# A nanobody against an OsmC family protein

## How the starting design sits

The starting design is a nanobody docked against an OsmC family protein from Luteibacter, possibly just one domain of it.

Target sequence: MIDSKPVLIETTGGGAYQVAIAAQGPTFFADEPESVGGLATGPTPYEMLSGALGACTAMTMQMYARRKGLPVSKIQIAVAHSRDPASGRDRFDRQIYIEGPLEPDQTTRLMEIAERCPVGKTLSGGADLTSRRVDAPCGRAHEPPRDCMHEPAMLRTCEEFEATG

Starting nanobody: QVQLQESGGGLVQAGGSLRLSCAASGRTFSLAIMGWYRQAPGKERELVATIARRGATFYADSVRGRFTIARDNAKNTVYLQMNSLNPEDTAVYYCNAIGLDAELRDWVKYWGQGTQVTVSS

Co-folded model of the target and the binder:
């Protein structure tokens, strides 16, 4: 089952690494830092991966807070990426700030559901990656999206988590 | 829409110098990079140098150390200082810019008309 609209990425030719990325919303650039020959015109691939994890985490926490009527006014997440030199595994560390007049048990539950966000599960569990070459570029013609929407995955996560406590 | 206007090309003897200029007009706020490509007769257009709005630069290996790109964001102008020219630098030099178009919600590449640089023996 194809469940989401494809994201289109193409090289711009404007430097060693710059690509344009088209998804929902305005197109943006990705690039590499100047220190490795890039032009820093947008986030790096690992910065985008950190952004996806952080966004999923914040959105999942916000959904849970809304469903439980928790008085959360702000969630801020800083995601740091590193590589363990011993194992070679990538690490993503989330620093989570939650603003609002919360009771300690409410904060604990929010931290627990943060660990269960759907993109976090995908990243920690791995995924099947396949590739195939095509004979023509993908057009931007309007097509109905095939939905593998992030919101239903967050909803399932919240429902499952609520059943535990 | 962005328009690019080049100047500064011409004939120069080997070992000499030229400075190319390219002024951008129109919706230039969205330009992430500006730069120069060149195309010699019978060859494909190749990247020479680019510069980002915040000053990061990239140079082709064939020109590194001889050419310097600079950008004046207040004037929306990019400059290519070409020193120690040799006959292999003979080409039409094209100003290039890459940016985002808010109406199209997509990226756009712009080209100037080209300016001839000829380096004599």
């Amino acid at each position: 089952m194809i469940d989401s609209k494809p994201v289109l990425i193409e090289t711009t030719g404007g430097g060693a690494y710059q690509v344009a990325i088209a998804a929902q919303g305005p197109t943006f650039f990705a690039d590499e830092p100047e220190s490795v020959g890039g032009l820093a015109t947008g986030p790096t691939p690992y910065e985008m991966l950190s952004g996806a994890l952080g966004a999923c985490t914040a959105m999942t926490m916000q959904m849970y807070a809304r469903r439980k009527g928790l008085p959360v006014s702000k969630i801020q997440i800083a995601v740091a990426h590193s590589r363990d030199p011993a194992s070679g595994r990538d690490r993503f560390d989330r620093q989570i700030y939650i603003e609002g007049p919360l009771e300690p048990d409410q904060t604990t539950r929010l931290m627990e559901i943060a660990e269960r966000c759907p993109v976090g599960k995908t990243l920690s569990g791995g995924a099947d990656l396949t590739s195939r070459r095509v004979d023509a570029p993908c057009g931007r013609a309007h097509e109905p999206p095939r939905d593998c929407m992030h919101e239903p995955a967050m909803l399932r996560t919240c429902e499952e988590f609520e059943a535990t406590g | 829409q962005v328009q690019l206007q080049e100047s500064g090309g011409g004939l120069v003897q080997a070992g000499g110098s030229l400075r190319l200029s390219c002024a951008a007009s129109g919706r230039t706020f969205s330009l992430a990079i500006m730069g120069w490509y060149r195309q010699a007769p019978g060859k494909e257009r190749e990247l020479v140098a680019t510069i980002a709005r915040r000053g990061a630069t990239f140079y082709a290996d064939s020109v590194r150390g001889r050419f310097t790109i600079a950008r004046d964001n207040a004037k929306n102008t990019v400059y290519l200082q070409m020193n120690s020219l040799n006959p292999e630098d003979t080409a039409v030099y094209y100003c290039n810019a890459i940016g985002l178009d808010a109406e199209l919600r997509d990226w756009v590449k712009y080209w100037g008309q080209g300016t001839q640089v000829t380096v004599s023996s």

Residues are numbered sequentially along each chain, not by an antibody scheme. The binder's CDR3 lies across the target's strands, with W107 against target E10, T12, A20, T27 and F29, and D106 in a salt bridge with target R140. CDR1 touches target G14, F29 and L39, while CDR2 meets the loop residues A16, E34 and L39.

All structures and binding effects here are computed, not measured, and reflect a model's judgement of the interface. Each step changes the incumbent, the best design so far.

## CDR3 and the target's strands

What does R53->N/D106->G do? The variant ranks lower, with no reliable pose. Binder R53, in CDR2, has no steady contact to lose, whereas glycine cannot reproduce D106's salt bridge or its hydrogen bond to target T27. That makes position 106 the likelier cause.

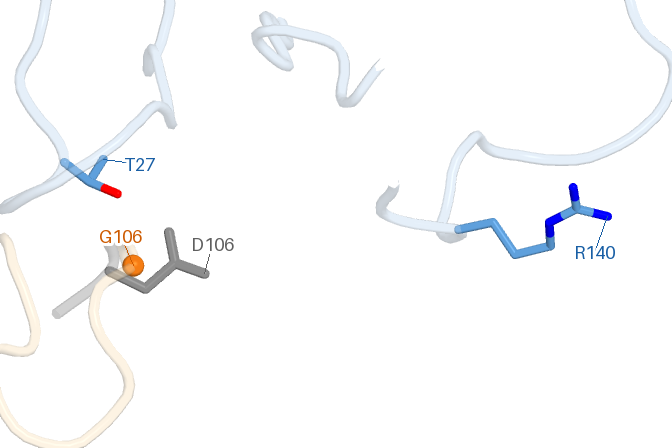
D106->G beside target T27 and R140, with the old side chain gray, the new one orange and target residues blue. Dashes in these pictures mark polar contacts in a single prediction; the text counts only contacts that most of the models share.

How does D106->Q/W107->T fare? It comes out far behind in the prediction, and its placement is uncertain. Glutamine lacks the charge that pairs with target R140, and threonine is probably too small to cover the surface under the tryptophan.

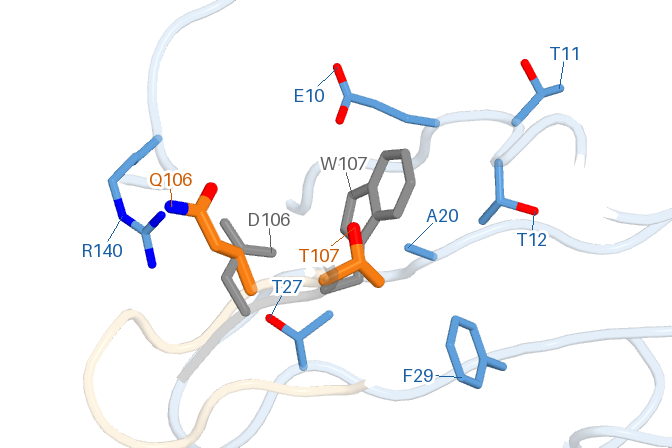
W107->T and D106->Q near target E10, T12, A20, T27, F29 and R140.

What about T57->N/D106->Y? Predicted affinity decreases. In CDR2, either side chain at 57 only grazes target E34 and L39. The tyrosine merely brushes target L8 and T27, apparently giving up aspartate's polar contacts for little in return.

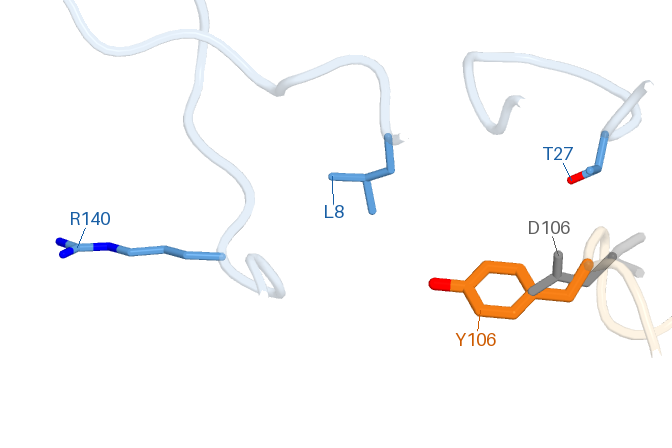
D106->Y with target L8, T27 and R140.

What follows from R105->N/D106->W? The pair ranks higher and becomes the incumbent. Binder N105 keeps arginine's contact with target P26 and the T27 backbone, adding hydrogen bonds to the G25 backbone and the T27 side chain. W106 spreads over target L8, E10, A20, A22, T27 and R140, and this broad packing plausibly outweighs the lost salt bridge, though neither change is tested alone.

Elsewhere, binder A32 gains contact with target T41 and F58 leaves A16. Binder Y37 and W107 lose their hydrogen bonds to target G13 and E10, respectively.

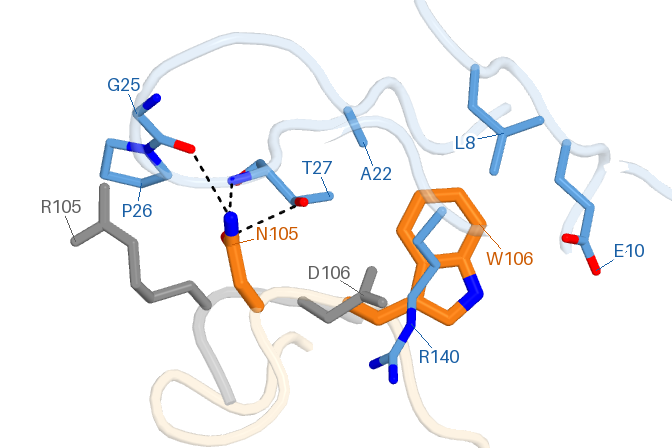
D106->W and R105->N among target L8, E10, A22, G25, P26, T27 and R140.

Where does T57->I/W107->R land? It ranks far lower, without a dependable pose. Binder T57 bonds to target E34 through its backbone, which isoleucine could also do. Suspicion falls on arginine, a flexible, charged substitute for a ring resting on target A20 and F29.

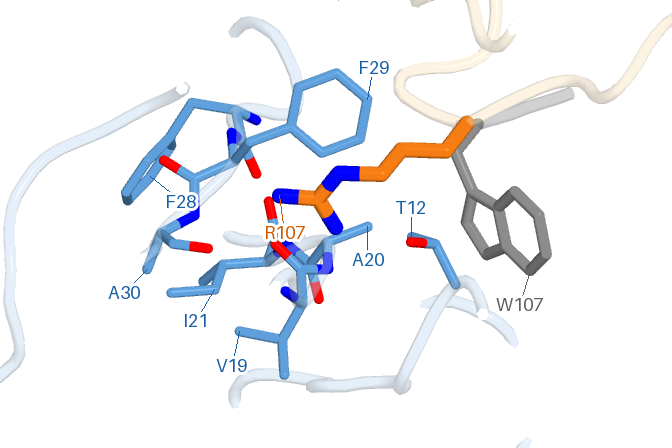
W107->R, laid onto the earlier design's pose, near target T12, A20, F28 and F29.

## CDR2 and CDR3 around the interface

What is the effect of A52->T/A56->R, both in CDR2? It is expected to reduce affinity. Both alanines rest on target L39, but T52 only skims it, and R56 leaves it, keeping E34 while packing on A40 and bonding to its backbone. Binder T57 also loses its bond to E34. Small side chains may let this loop sit closer to L39.

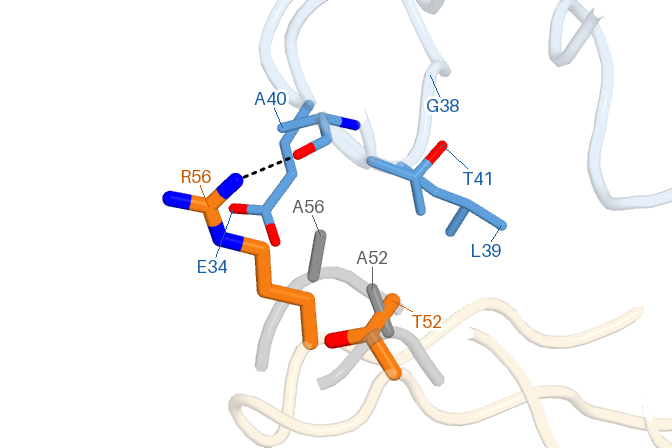
A56->R and A52->T near target E34, L39, A40 and T41.

How does T57->I/N105->Y compare? This variant comes out behind in the prediction. Binder I57 preserves the backbone bond to target E34, but Y105 retains only a backbone bond to T27. Losing asparagine's other hydrogen bonds and its fit against target P26 is the likely cost.

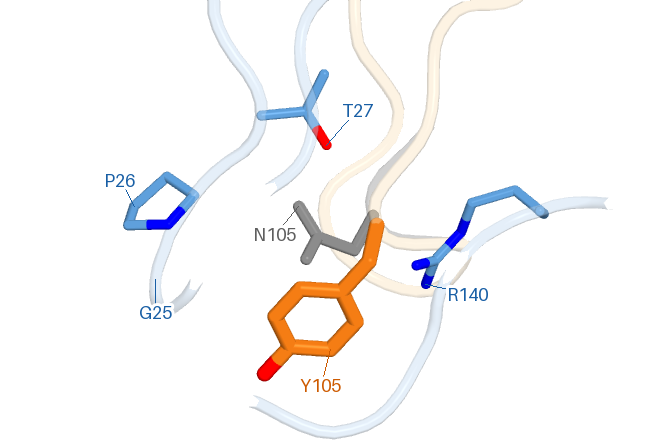
N105->Y beside target G25, P26 and T27.

What happens with A56->V/W107->Q? Predicted affinity decreases sharply, and no trustworthy pose emerges. Valine adds bulk where alanine meets target E34 and L39. Glutamine can form hydrogen bonds but offers no flat face to target A20 and F29, which is probably the larger problem.

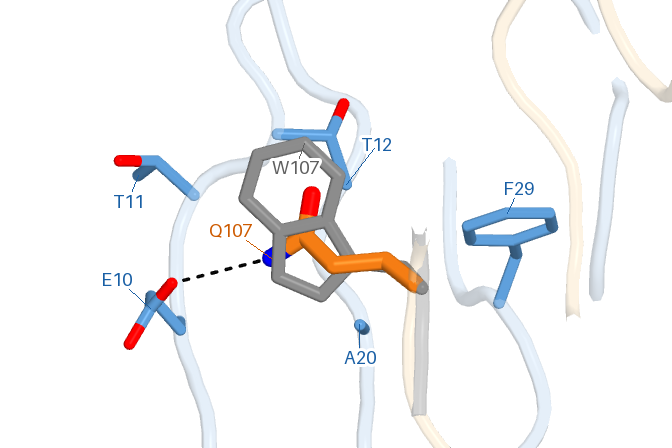
W107->Q with target E10, T12, A20 and F29.

## CDR1 and CDR3 near the target's F29

What comes of A32->S/W107->Y? The design comes out ahead in the prediction and takes over as incumbent. In CDR1, S32 keeps alanine's contact with target F29, gives up T41 and adds a hydrogen bond to Q18. Y107 covers the same residues as tryptophan and also bonds to target E10, while binder Y37 regains its bond to the G13 backbone. Both changes seem to add a well-placed hydroxyl while keeping most of the packing, so they share the credit.

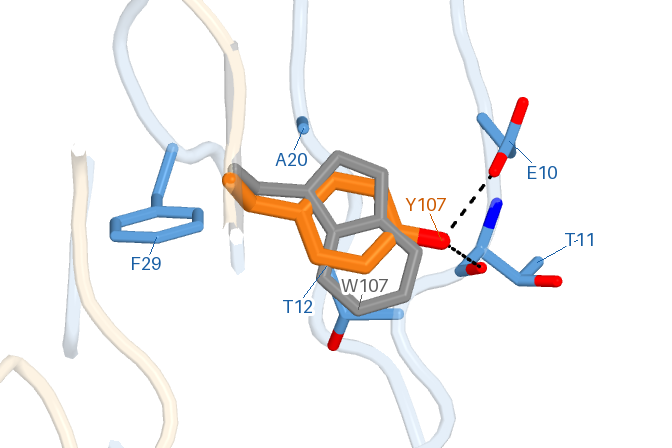
W107->Y against target E10, T11, T12, A20 and F29.

How does L31->I/W106->S rank? It ranks lower. Neither side chain at 31, in CDR1, holds a steady contact, while serine reduces the tryptophan's wide footprint to a glancing touch on target T27. New contacts from binder T50 to the G14 backbone and from F58 to A16 apparently cannot compensate.

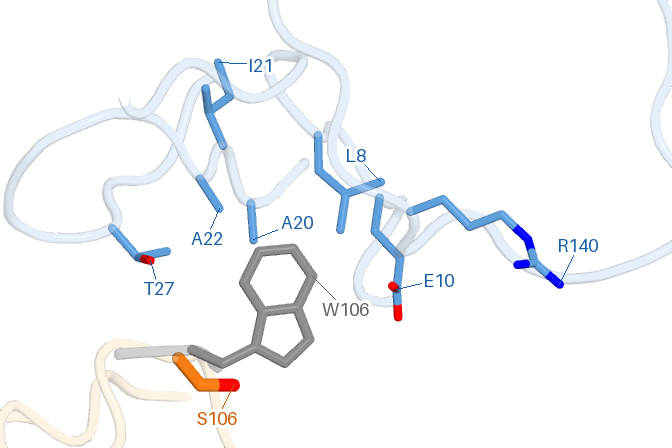
W106->S near target L8, E10, A20, A22, T27 and R140.

What does G55->S/I98->Q bring? A reduction in affinity is expected. Position 55, in CDR2, hardly reaches target E34 either way. In CDR3, Q98 trades isoleucine's packing on target T12 and F29 for a hydrogen bond to Q18, and binder S32 loses its own bond to Q18. Binder F58 gains A16, but A52 loses L39. The polar side chain may simply compete for a partner already in use.

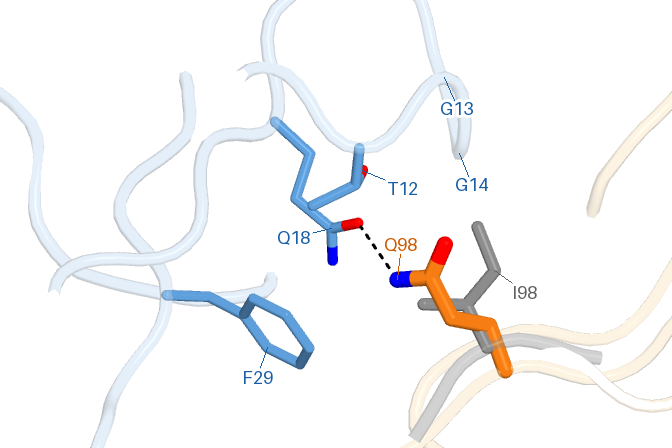
I98->Q among target T12, Q18 and F29.

And T57->D/Y107->S? The pair ranks far lower, and the model cannot place it confidently. Serine keeps a hydroxyl but lacks the ring that carries it toward target E10 and covers A20 and F29. Aspartate at 57 may also repel target E34.

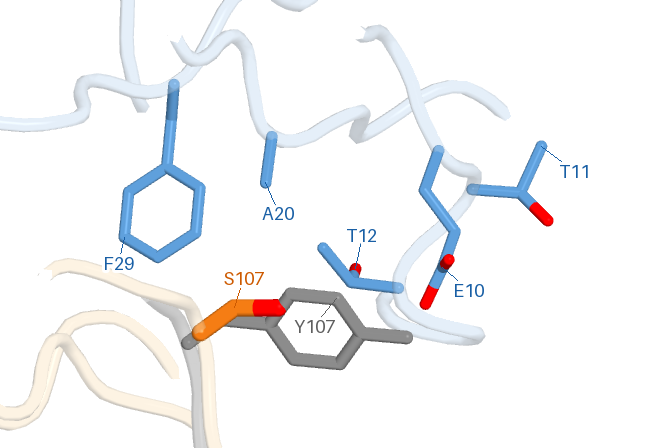
Y107->S with target E10, T12, A20 and F29.

## CDR2 and the target's loops

What results from T50->Q/T57->H? It is expected to enhance affinity, and this design is the new incumbent. Binder T50 scarcely reaches target G15 and L39, but the longer glutamine lies on G14 and bonds to the backbone of G13 and G15. Glycines leave their backbone accessible, which suits an amide partner.

H57 keeps the backbone bond to target E34 and adds another through its side chain. Binder F58 gains contact with G15, while Y37 loses its bond to G13. Either change, or both, could account for the gain.

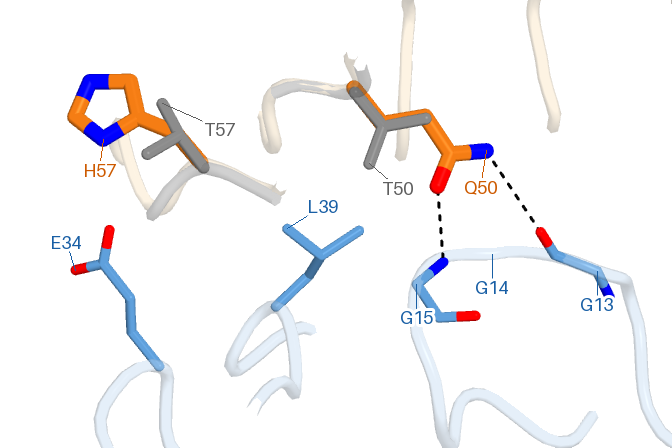
T50->Q and T57->H beside target G13, G14, G15 and E34.

How does A52->V/F58->G turn out? Predicted affinity drops steeply. Binder V52 still contacts target L39 and adds T41, but glycine removes the ring lying on target G15 and G37. Binder Q50 loses its bond to G13, and H57 its side-chain bond to E34. Added bulk at 52, added flexibility at 58 or both may unsettle the loop.

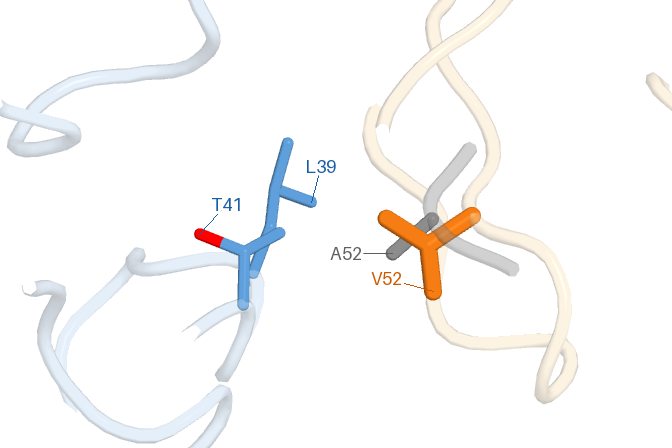
A52->V with target L39 and T41.

What about F58->V/L100->I? The ranking is essentially unchanged, so the incumbent stays. Binder V58 rests on target L39 instead of G15 and G37, and in CDR3, I100 touches target T27 and F29 as leucine does. A ring at 58 therefore seems dispensable when another hydrophobic side chain takes its place.

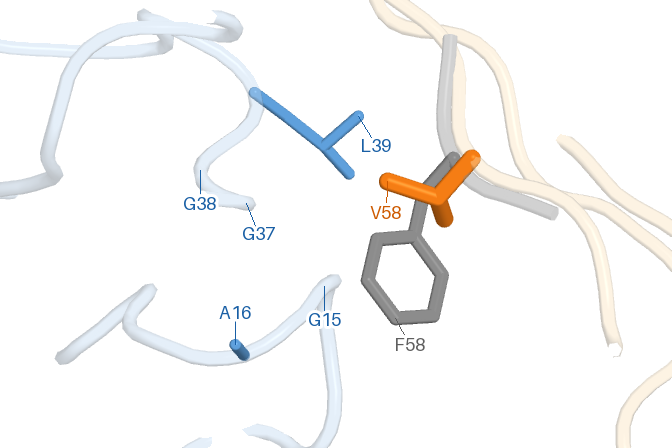
F58->V near target G15, G37 and L39.

## What this target wants

The best design carries A32->S/T50->Q/T57->H/R105->N/D106->W/W107->Y. It ranks far higher than the start, although its predicted interface is only moderately confident.

Final nanobody: QVQLQESGGGLVQAGGSLRLSCAASGRTFSLSIMGWYRQAPGKERELVAQIARRGAHFYADSVRGRFTIARDNAKNTVYLQMNSLNPEDTAVYYCNAIGLDAELNWYVKYWGQGTQVTVSS

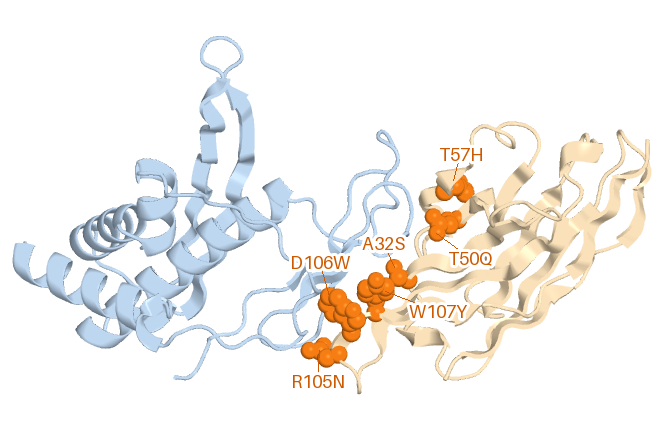
The whole final complex, with the target pale blue, the binder pale orange and side chains that differ from the start as orange spheres.

The predictions favor adjacent aromatic residues in CDR3: tryptophan at 106 over target L8, A20 and A22, and tyrosine at 107 over T12, A20 and F29, bonding to E10. Beside them they favor hydrophobic side chains at 98 and 100, and a compact amide at 105 for target G25 and T27.

Around this core, they favor hydrogen-bonding side chains of the right reach: binder S32 for target Q18, Q50 for the G13 to G15 backbone, and H57 for E34. Near target L39, alanine is preferred at 52 and 56, with phenylalanine or valine at 58.

Above all, the predictions argue against a non-aromatic residue at 107, since every such variant falls far behind. They also disfavor serine or glycine at 106, tyrosine at 105 or 106, glutamine at 98, glycine at 58 and extra bulk at 52 or 56. Because all changes come in pairs, each single-position preference remains an inference.